# An antibody Fv against a bacterial thylakoid-associated protein

## The starting design

The target was a bacterial thylakoid-associated protein, possibly a single domain of it, and the binder was an antibody Fv.

Target sequence: MAKTNTTELLEALAAEIGENVYIDIAKWHLYLSNAKLHTLVAERLYPLITSNSVNEDQVLKVLESISVKIGGGRSEIPLIDLLPLQCQVNLVDILEKYQSEF

Starting design: VH: EVQLVQSGAEVKKPGESLRISCKGSGYTSISSVDSWVRQMPGKGLEWMGRIRLSNGTTNYSPSFQGHVTLSADKSISTAYLQWSSLKASDTAIYYCARFWIKGKRIHASWGQGTLVTVSS VL: DIQMTQSPSSLSASVGDRVTITCRASQSIGKFLNWYQQKPGKAPKLLIYAADKLQSGVPSRFSGRLSGTDFTLTISSLQPEDFATYYCQQDGFTPYTFGQGTKVEIK

Modelled complex:
Amino acid sequence: MAKTNTTELLEALAAEIGENVYIDIAKWHLYLSNAKLHTLVAERLYPLITSNSVNEDQVLKVLESISVKIGGGRSEIPLIDLLPLQCQVNLVDILEKYQSEF
Amino acid sequence: EVQLVQSGAEVKKPGESLRISCKGSGYTSISSVDSWVRQMPGKGLEWMGRIRLSNGTTNYSPSFQGHVTLSADKSISTAYLQWSSLKASDTAIYYCARFWIKGKRIHASWGQGTLVTVSS
Amino acid sequence: DIQMTQSPSSLSASVGDRVTITCRASQSIGKFLNWYQQKPGKAPKLLIYAADKLQSGVPSRFSGRLSGTDFTLTISSLQPEDFATYYCQQDGFTPYTFGQGTKVEIK
Repeated sequence: MAKTNTTELLEALAAEIGENVYIDIAKWHLYLSNAKLHTLVAERLYPLITSNSVNEDQVLKVLESISVKIGGGRSEIPLIDLLPLQCQVNLVDILEKYQSEF
Repeated sequence: EVQLVQSGAEVKKPGESLRISCKGSGYTSISSVDSWVRQMPGKGLEWMGRIRLSNGTTNYSPSFQGHVTLSADKSISTAYLQWSSLKASDTAIYYCARFWIKGKRIHASWGQGTLVTVSS
Repeated sequence: DIQMTQSPSSLSASVGDRVTITCRASQSIGKFLNWYQQKPGKAPKLLIYAADKLQSGVPSRFSGRLSGTDFTLTISSLQPEDFATYYCQQDGFTPYTFGQGTKVEIK
């Protein structure tokens, strides 16, 4: 596999996360790219890839640490609480793929 | 393997309060959420709401918002369903179900159900 | 709220028959659909999640498919132990609504 620089890998990770993971806010289903969260999520998860420490518990712990502002910024909710369970599986799967390619 | 054990059957009168419990045999993960599901006699399944044991965050079905309260005690792996004022129409079986991820798969365990009978 | 419409409400079939149960979502839910089996007096049991993924320990005669907002549960060769009521449930958008159920009876 050709060596990819850090910026390219991070951008690819962010794009894949943004197209395959969504949040459930009220009655809306927003992919992370449409919610403008995919880059933040990729940046917060990337250290797990570089430290070869991707696993379900570590990924979920990061998701719990990311706060999402709702209600026009009046409330914050951990990202994990907005993610359907299958989206949590999809995210772990994406991260494992990228770790194996790193 | 997680086993869920619910509290025993209840016979109550309208207006009374009640809290029923769902105790798990162990911790599953941060992903773990407990759903409560109502099944009225001879009827189908109705999702009431869910709670995340790790942080207590809840989400309620609009049909149950304001009528029931979900809570949890993480230290004993237990979720609770509570009414402040029961109605006769609350007569049903109430199931808890715990969902979590492991090995990139979704896992589920269901409690045995708690029969709640509310009669005048 | 997303409505999940199951059909048929009930069916009678013989051991060995191919049985198909359909569930339609009132809007797109992607693949976020579960299938459950419930026998009389018992808690529901998860058969299929993510529309087409078989839960561990579930016999391979069960399968799920999707096309747009239409989802099907198929039992390729009905067995005596498959007499039950089957429910679909979407888990992409809260509230996580169930279909009304399909009772499968042995003819």

All structures and binding outcomes here came from computation, and none was measured. Residues are numbered sequentially along each chain rather than by an antibody scheme. Binder residues are labelled heavy or light, and all others belong to the target.

The starting Fv lay across several helices and neighbouring strands. In CDR-H1, heavy Ile30 rested on Leu60 and Lys61. CDR-H2 gathered around Asp81, which met heavy Arg50, Arg52, Asn55 and Thr57. CDR-H3 reached Glu56 and ran along the helix spanning Leu85 to Glu96. The light chain covered Gln86, Cys87 and the strand residues Tyr22, Asp24 and His29.

Each trial made one or more swaps in the parent, meaning the best design up to that point, and was compared with it.

## CDR-H3 and the Leu85–Glu96 helix

Trial 1 swapped heavy Lys104 to Leu. The lysine had formed salt bridges with Asp93 and Glu96, while its backbone hydrogen-bonded to Glu56. The change was predicted to help binding, and the variant became the parent. Leucine kept the backbone bond and packed against Val89, Val92 and Asp93, and heavy Ile101 gained contact with Glu56. Covering the valines was probably worth more than the salt bridges, which often contribute little when exposed to water.

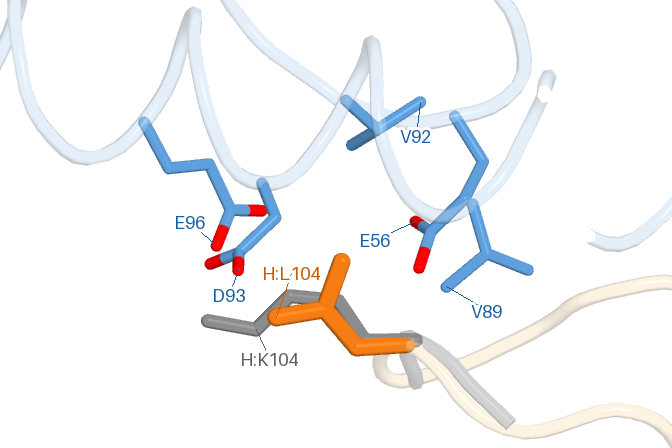
Heavy Lys104 to Leu beside Glu56, Val89, Val92, Asp93 and Glu96, with the old side chain gray, the new one orange and the target's residues blue. Throughout, dashed lines are the polar contacts of just the one model drawn; a bond that most other predictions lack is treated as absent in the text.

Trial 2 combined heavy Ile30 to Leu, heavy Leu104 to Val and light Phe93 to Asn. The old residues had touched, respectively, Leu60 and Lys61, the patch around Val89, and His29. With these swaps, the binder was predicted to hold the target less firmly. Heavy Leu30 added contact with Glu64, and light Asn93 hydrogen-bonded to Asp24 and His29. However, heavy Val104 lost both Val89 and the backbone bond to Glu56, and CDR-H2 lost hydrogen bonds to Asp81 and Glu64. Valine may have been too short, though no swap could be blamed individually.

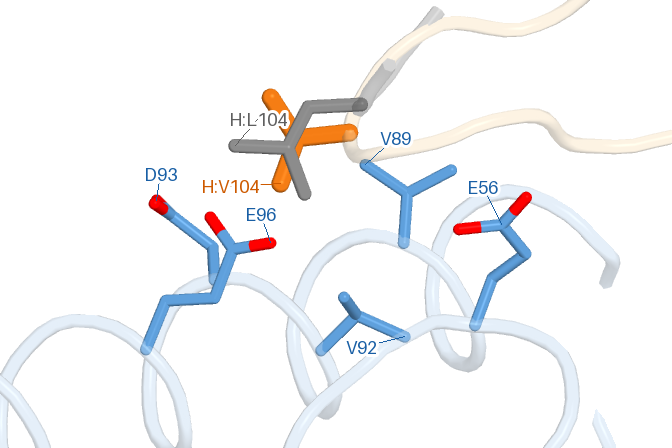
Heavy Leu104 to Val, shown with Glu56, Val89, Val92, Asp93 and Glu96.

## The light chain around Tyr22

Trial 3 swapped light Gly92 to Thr in CDR-L3. In the parent, the glycine only grazed Tyr22, Asp24, His29 and Pro84. With threonine installed, the model gave an inferior binder. The new side chain packed on Tyr22, so the contacts did not explain the decline. One possibility was that the loop needed a backbone shape that glycine adopts more easily than a branched residue.

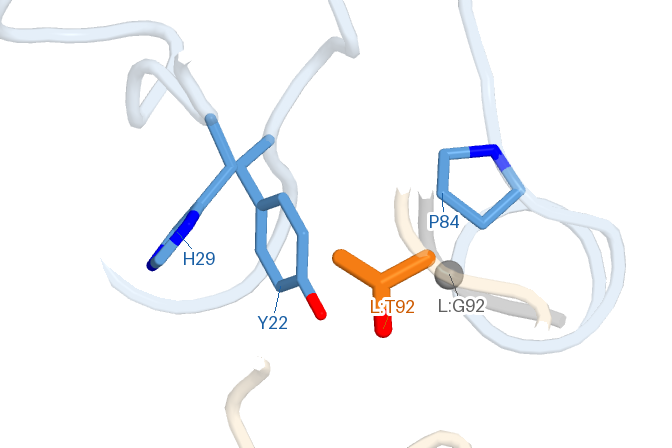
Light Gly92 to Thr, shown with Tyr22, His29 and Pro84.

Trial 4 swapped light Phe32 to Leu in CDR-L1, where the ring had lain against Tyr22, Pro84, Gln86 and Cys87. The change was about neutral for predicted binding, and the parent stayed. Leucine retained those contacts except Cys87, while heavy Ile101 slipped off Glu56. A smaller hydrophobic side chain apparently covered this spot well enough without an aromatic ring.

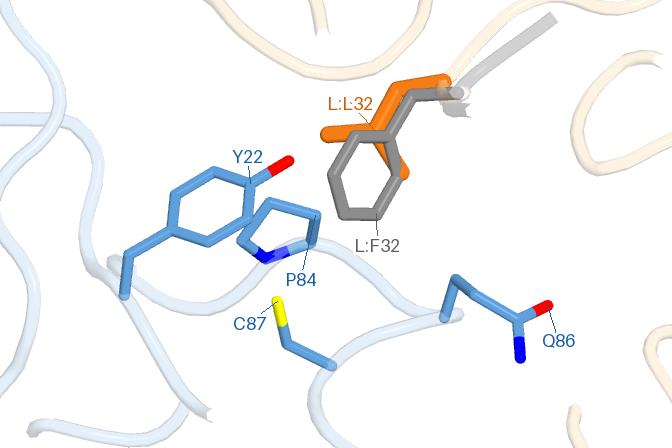
Light Phe32 to Leu, shown with Tyr22, Pro84, Gln86 and Cys87.

## CDR-H2 at Ile80 and Asp81

Trial 5 swapped heavy Arg52 to Leu. The arginine had packed on Ile80, hydrogen-bonded to its backbone and formed a salt bridge with Asp81. With leucine, the binder was predicted to hold the target far less firmly. The model could not place the variant reliably, so there were no new contacts to read. Leucine offers neither charge nor a side-chain hydrogen-bond donor, which probably left this polar site unsatisfied.

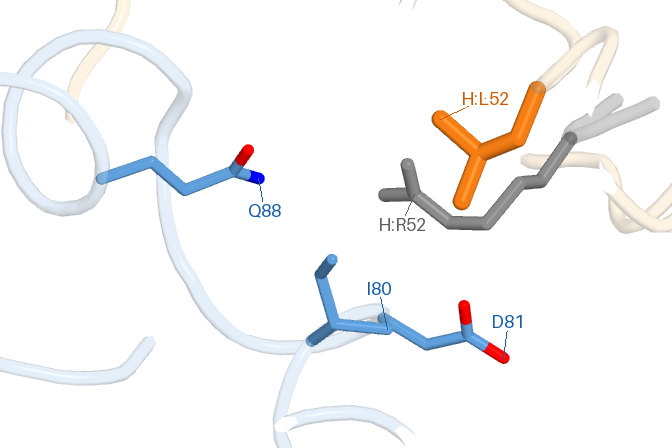
Heavy Arg52 to Leu, shown with Ile80, Asp81 and Gln88.

## Between Tyr22 and Gln86

Trial 6 swapped light Phe32 to Trp, again replacing the ring that touched Tyr22, Pro84, Gln86 and Cys87. With tryptophan installed, the design was expected to be an inferior binder. It hydrogen-bonded to Tyr22 and still packed on Tyr22 and Gln86, but lost Pro84 and Cys87. Since leucine had been tolerated, the double ring was perhaps too bulky to sit as closely.

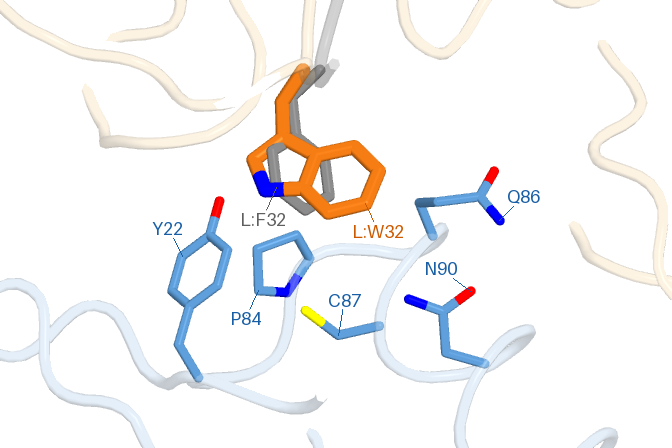
Light Phe32 to Trp, shown with Tyr22, Pro84, Gln86, Cys87 and Asn90.

## Contacts at Asp81 and Asp24

Trial 7 combined heavy Tyr27 to Arg, heavy Asn55 to Gln and light Thr94 to Leu. The tyrosine had brushed Asp57, the asparagine had hydrogen-bonded to Asp81, and the threonine had bonded to Asp24 through both backbone and side chain. Together the swaps hurt predicted binding. Heavy Arg27 found no lasting partner, heavy Gln55 turned to Glu64 and Pro78, and light Leu94 kept only the backbone bond. Losing side-chain bonds to the aspartates was a plausible cause, but the swaps were not tested separately.

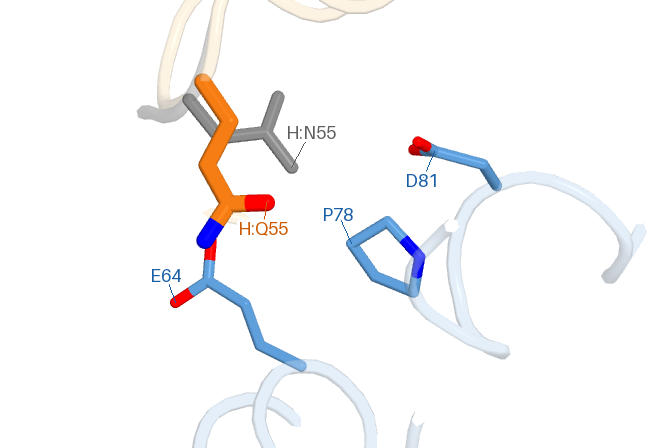
Heavy Asn55 to Gln, shown with Glu64, Pro78 and Asp81.

## The Val89 and Val92 patch

Trial 8 swapped heavy Leu104 to Phe. Leucine had covered Val89, Val92 and Asp93, with its backbone bonded to Glu56. With phenylalanine, the binder's modelled hold on the target was far weaker. No dependable bound arrangement emerged. Hydrophobicity alone was evidently insufficient, and the rigid ring may not have fitted against the helix.

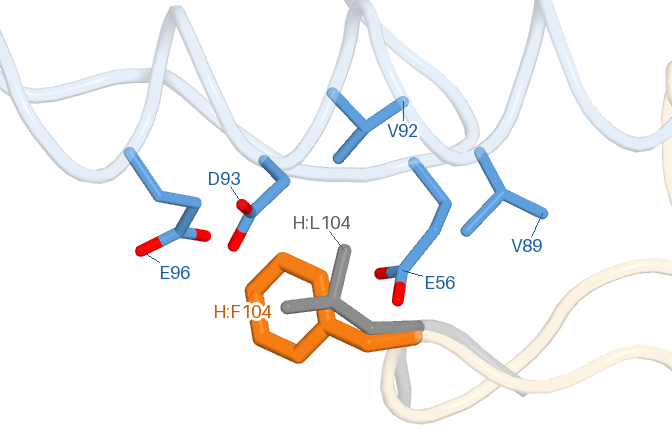
Heavy Leu104 to Phe, shown with Glu56, Val89, Val92, Asp93 and Glu96.

Trial 9 combined heavy Trp100 to Phe, heavy Gly103 to Ser and heavy Leu104 to Lys. The tryptophan had only skimmed Leu85, the glycine had made a backbone bond to Glu56, and the leucine had covered the valines. With these installed, the prediction was for an inferior binder. Heavy Phe100 and Ser103 behaved much like their predecessors. Heavy Lys104 recovered the salt bridges to Asp93 and Glu96 but left the valines. That agreed with trial 1, although the accompanying swaps could also have contributed.

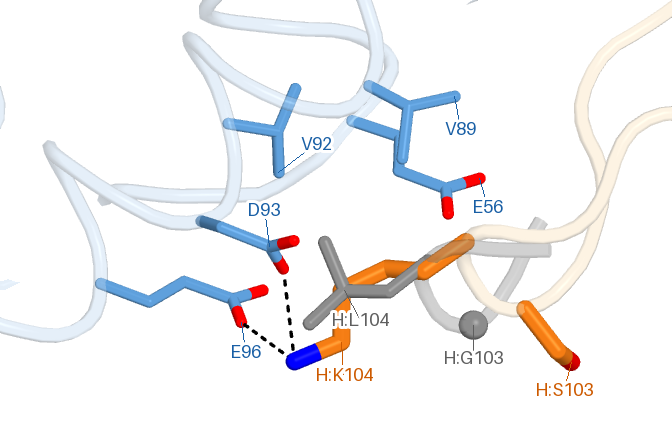
Heavy Leu104 to Lys and heavy Gly103 to Ser, shown with Glu56, Val89, Val92, Asp93 and Glu96.

## CDR-H2 beside Ile77 and Glu64

Trial 10 combined heavy Ser32 to Asp, heavy Thr57 to Val and light Gly30 to Asn. Neither the serine nor the glycine had held a steady target contact, whereas the threonine had packed on Ile77 and Asp81 and hydrogen-bonded to Asp81. The combination was predicted to help binding, and all its swaps passed into the new parent. Heavy Val57 kept the packing without the hydrogen bond, heavy Asp32 had no steady contact, and light Asn30 lightly touched Tyr22 and Tyr31. A methyl in place of the hydroxyl may have suited Ile77, but the contacts did not establish where the gain arose.

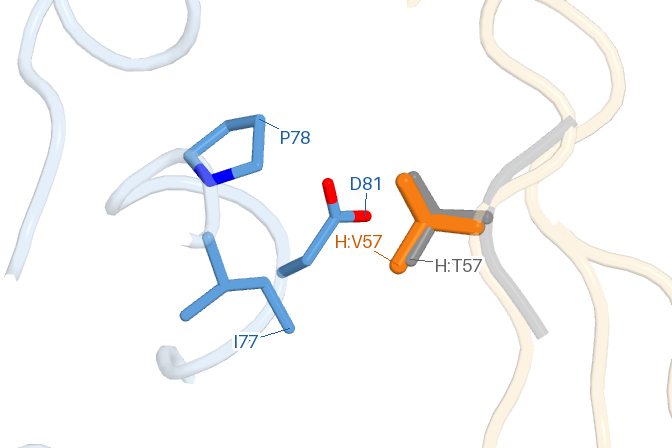
Heavy Thr57 to Val, shown with Ile77, Pro78 and Asp81.

Trial 11 combined heavy Asn55 to Glu, heavy Val57 to Thr and heavy Leu104 to Lys. In this parent the asparagine bonded to both Glu64 and Asp81, the valine rested on Ile77 and Asp81, and the leucine covered Val89, Val92 and Asp93. With these swaps, the binder was computed to hold the target less firmly. Heavy Glu55 put a negative charge beside Glu64. Heavy Thr57 regained its Asp81 bond but left Ile77, and heavy Lys104 regained its salt bridges but left Val89. Heavy Arg52 also picked up Glu64 and lost its bond to the Ile80 backbone. Charge repulsion and poorer hydrophobic packing could both have mattered.

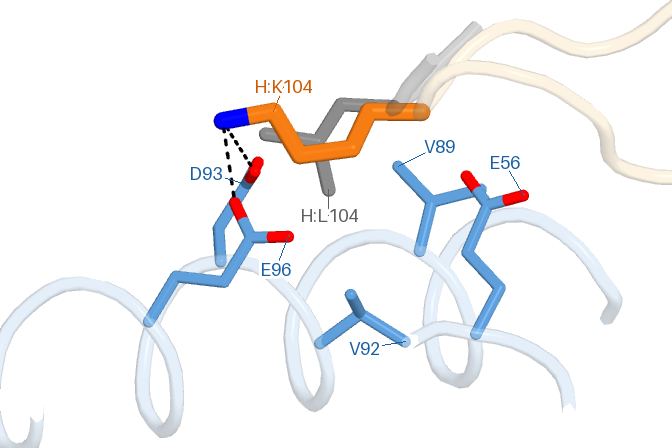
Heavy Leu104 to Lys, shown with Glu56, Val89, Val92, Asp93 and Glu96.

## The CDR1 loops

Trial 12 combined heavy Ile30 to Phe, heavy Ser31 to Gly and light Phe32 to Tyr. The isoleucine had packed on Leu60, Lys61, Glu64 and Ile80, the serine had grazed Leu60 and Leu85, and the phenylalanine had touched Tyr22, Gln86 and Cys87. With these installed, the model gave a roughly equivalent binder, and the parent was kept. Heavy Phe30 lost Ile80, heavy Gly31 just brushed Leu60, and light Tyr32 kept its packing while adding a hydrogen bond to Asn90. Elsewhere, heavy Ile101 gained Leu60 and heavy Asn55 lost Glu64. Small gains and losses may have cancelled.

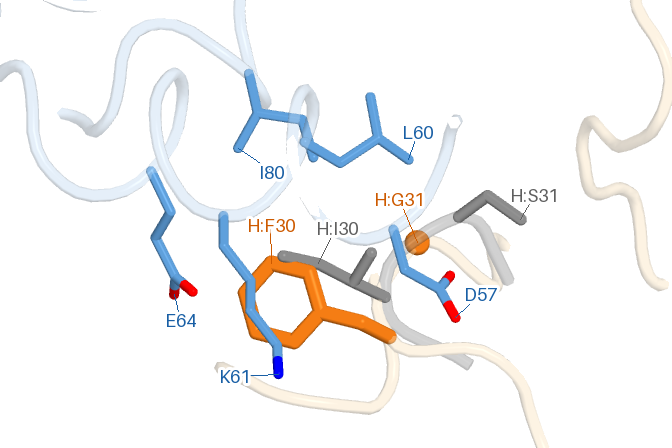
Heavy Ile30 to Phe and heavy Ser31 to Gly, shown with Asp57, Leu60, Lys61, Glu64 and Ile80.

## The polar contacts of CDR-H2 and CDR-L3

Trial 13 combined heavy Arg52 to Tyr, heavy Asn55 to Pro and light Thr94 to Ser. The arginine had engaged Ile80 and Asp81, the asparagine Glu64 and Asp81, and the threonine Asp24. The changes badly hurt predicted binding, and the model settled on no trustworthy complex. Trial 5 made loss of the arginine the leading suspect, but proline also removes hydrogen-bond donors and could have distorted the loop.

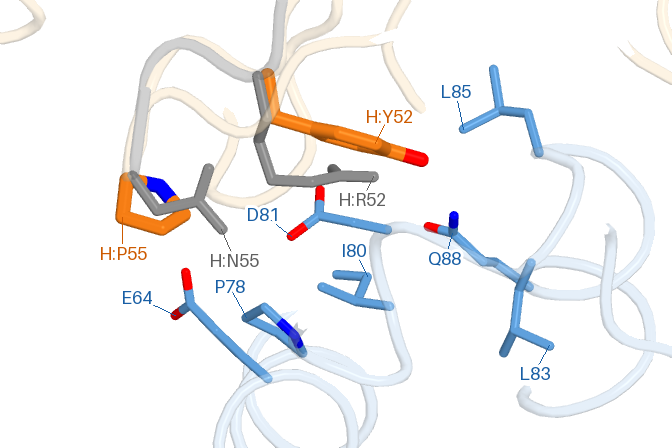
Heavy Arg52 to Tyr and heavy Asn55 to Pro, laid onto the parent's pose, with Glu64, Pro78, Ile80, Asp81, Leu83, Leu85 and Gln88.

Trial 14 combined heavy Ser54 to Tyr, heavy Gly103 to Arg and light Thr94 to Ile. The serine had been in faint contact with Glu64, the glycine's backbone had bonded to Glu56, and the threonine had bonded to Asp24. With these swaps, the binder was expected to hold the target less firmly. Heavy Tyr54 packed on Glu64, while heavy Arg103 and light Ile94 made only the existing backbone bonds. Heavy Arg52 gained a salt bridge to Glu64 but lost its Ile80 backbone bond, and heavy Asn55 lost Glu64. Either the rearranged CDR-H2 or the missing hydroxyl at Asp24 could have been responsible.

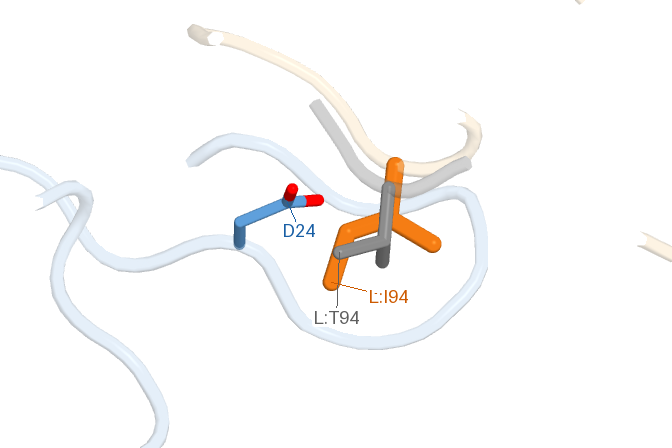
Light Thr94 to Ile, shown with Asp24.

Trial 15 swapped heavy Arg52 to Lys, keeping a positive charge where arginine had engaged Asp81 and both packed on and bonded to Ile80. With lysine installed, the predicted binder was far inferior. The Asp81 salt bridge survived, but the Ile80 contacts disappeared. Heavy Ile30 also lost Glu64 and Ile80, and heavy Asn55 lost Glu64. Arginine's broad guanidinium group probably served Asp81 and the Ile80 backbone at once, which no replacement tried was seen to do.

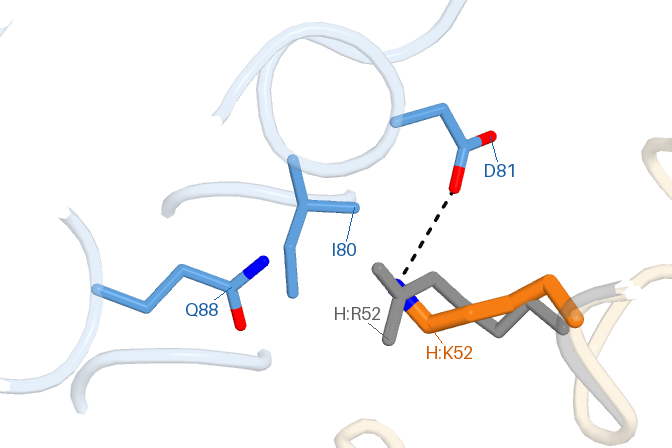
Heavy Arg52 to Lys, shown with Ile80, Asp81 and Gln88.

## The resulting design

The best design came from trial 10 and carried heavy Ser32 to Asp, heavy Thr57 to Val, heavy Lys104 to Leu and light Gly30 to Asn. Its predicted binding was far better than that of the start, with moderate confidence in the modelled interface.

Final design: VH: EVQLVQSGAEVKKPGESLRISCKGSGYTSISDVDSWVRQMPGKGLEWMGRIRLSNGVTNYSPSFQGHVTLSADKSISTAYLQWSSLKASDTAIYYCARFWIKGLRIHASWGQGTLVTVSS VL: DIQMTQSPSSLSASVGDRVTITCRASQSINKFLNWYQQKPGKAPKLLIYAADKLQSGVPSRFSGRLSGTDFTLTISSLQPEDFATYYCQQDGFTPYTFGQGTKVEIK

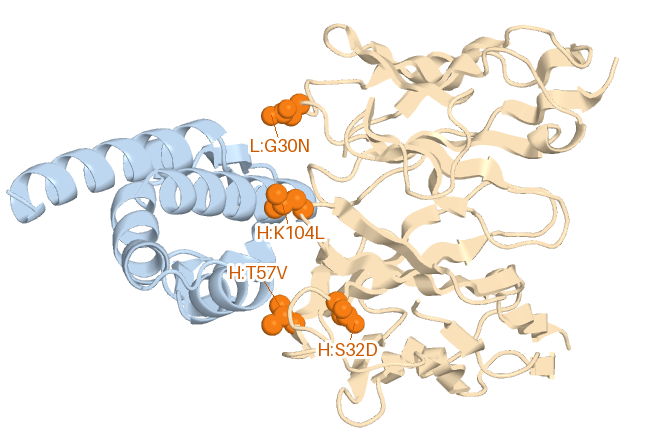
The whole final complex, with the target pale blue, the binder pale orange and side chains that differ from the start as orange spheres.

## What this target wants from a binder

The predictions most clearly favored arginine at heavy 52, engaging Asp81 and Ile80 together, and leucine at heavy 104, covering Val89 and Val92. Charge alone did not suffice at the first position. At the second, lysine's salt bridges were a poorer bargain and phenylalanine fared far worse. Heavy Ile101 and Ile106 supplied further packing along that helix, though neither was varied.

On the light chain, the predictions favored glycine over threonine at 92 and a moderately sized side chain at 32. Phenylalanine and leucine were comparable there, and tyrosine was tolerated in combination.

Less certainly, because the evidence came from combined swaps, they favored heavy Asn55 between Glu64 and Asp81, heavy Val57 against Ile77, and light Thr94 with its hydroxyl on Asp24. They argued against replacing heavy Arg52, putting large rings at heavy 104 or tryptophan at light 32, and, tentatively, placing a negative charge beside Glu64.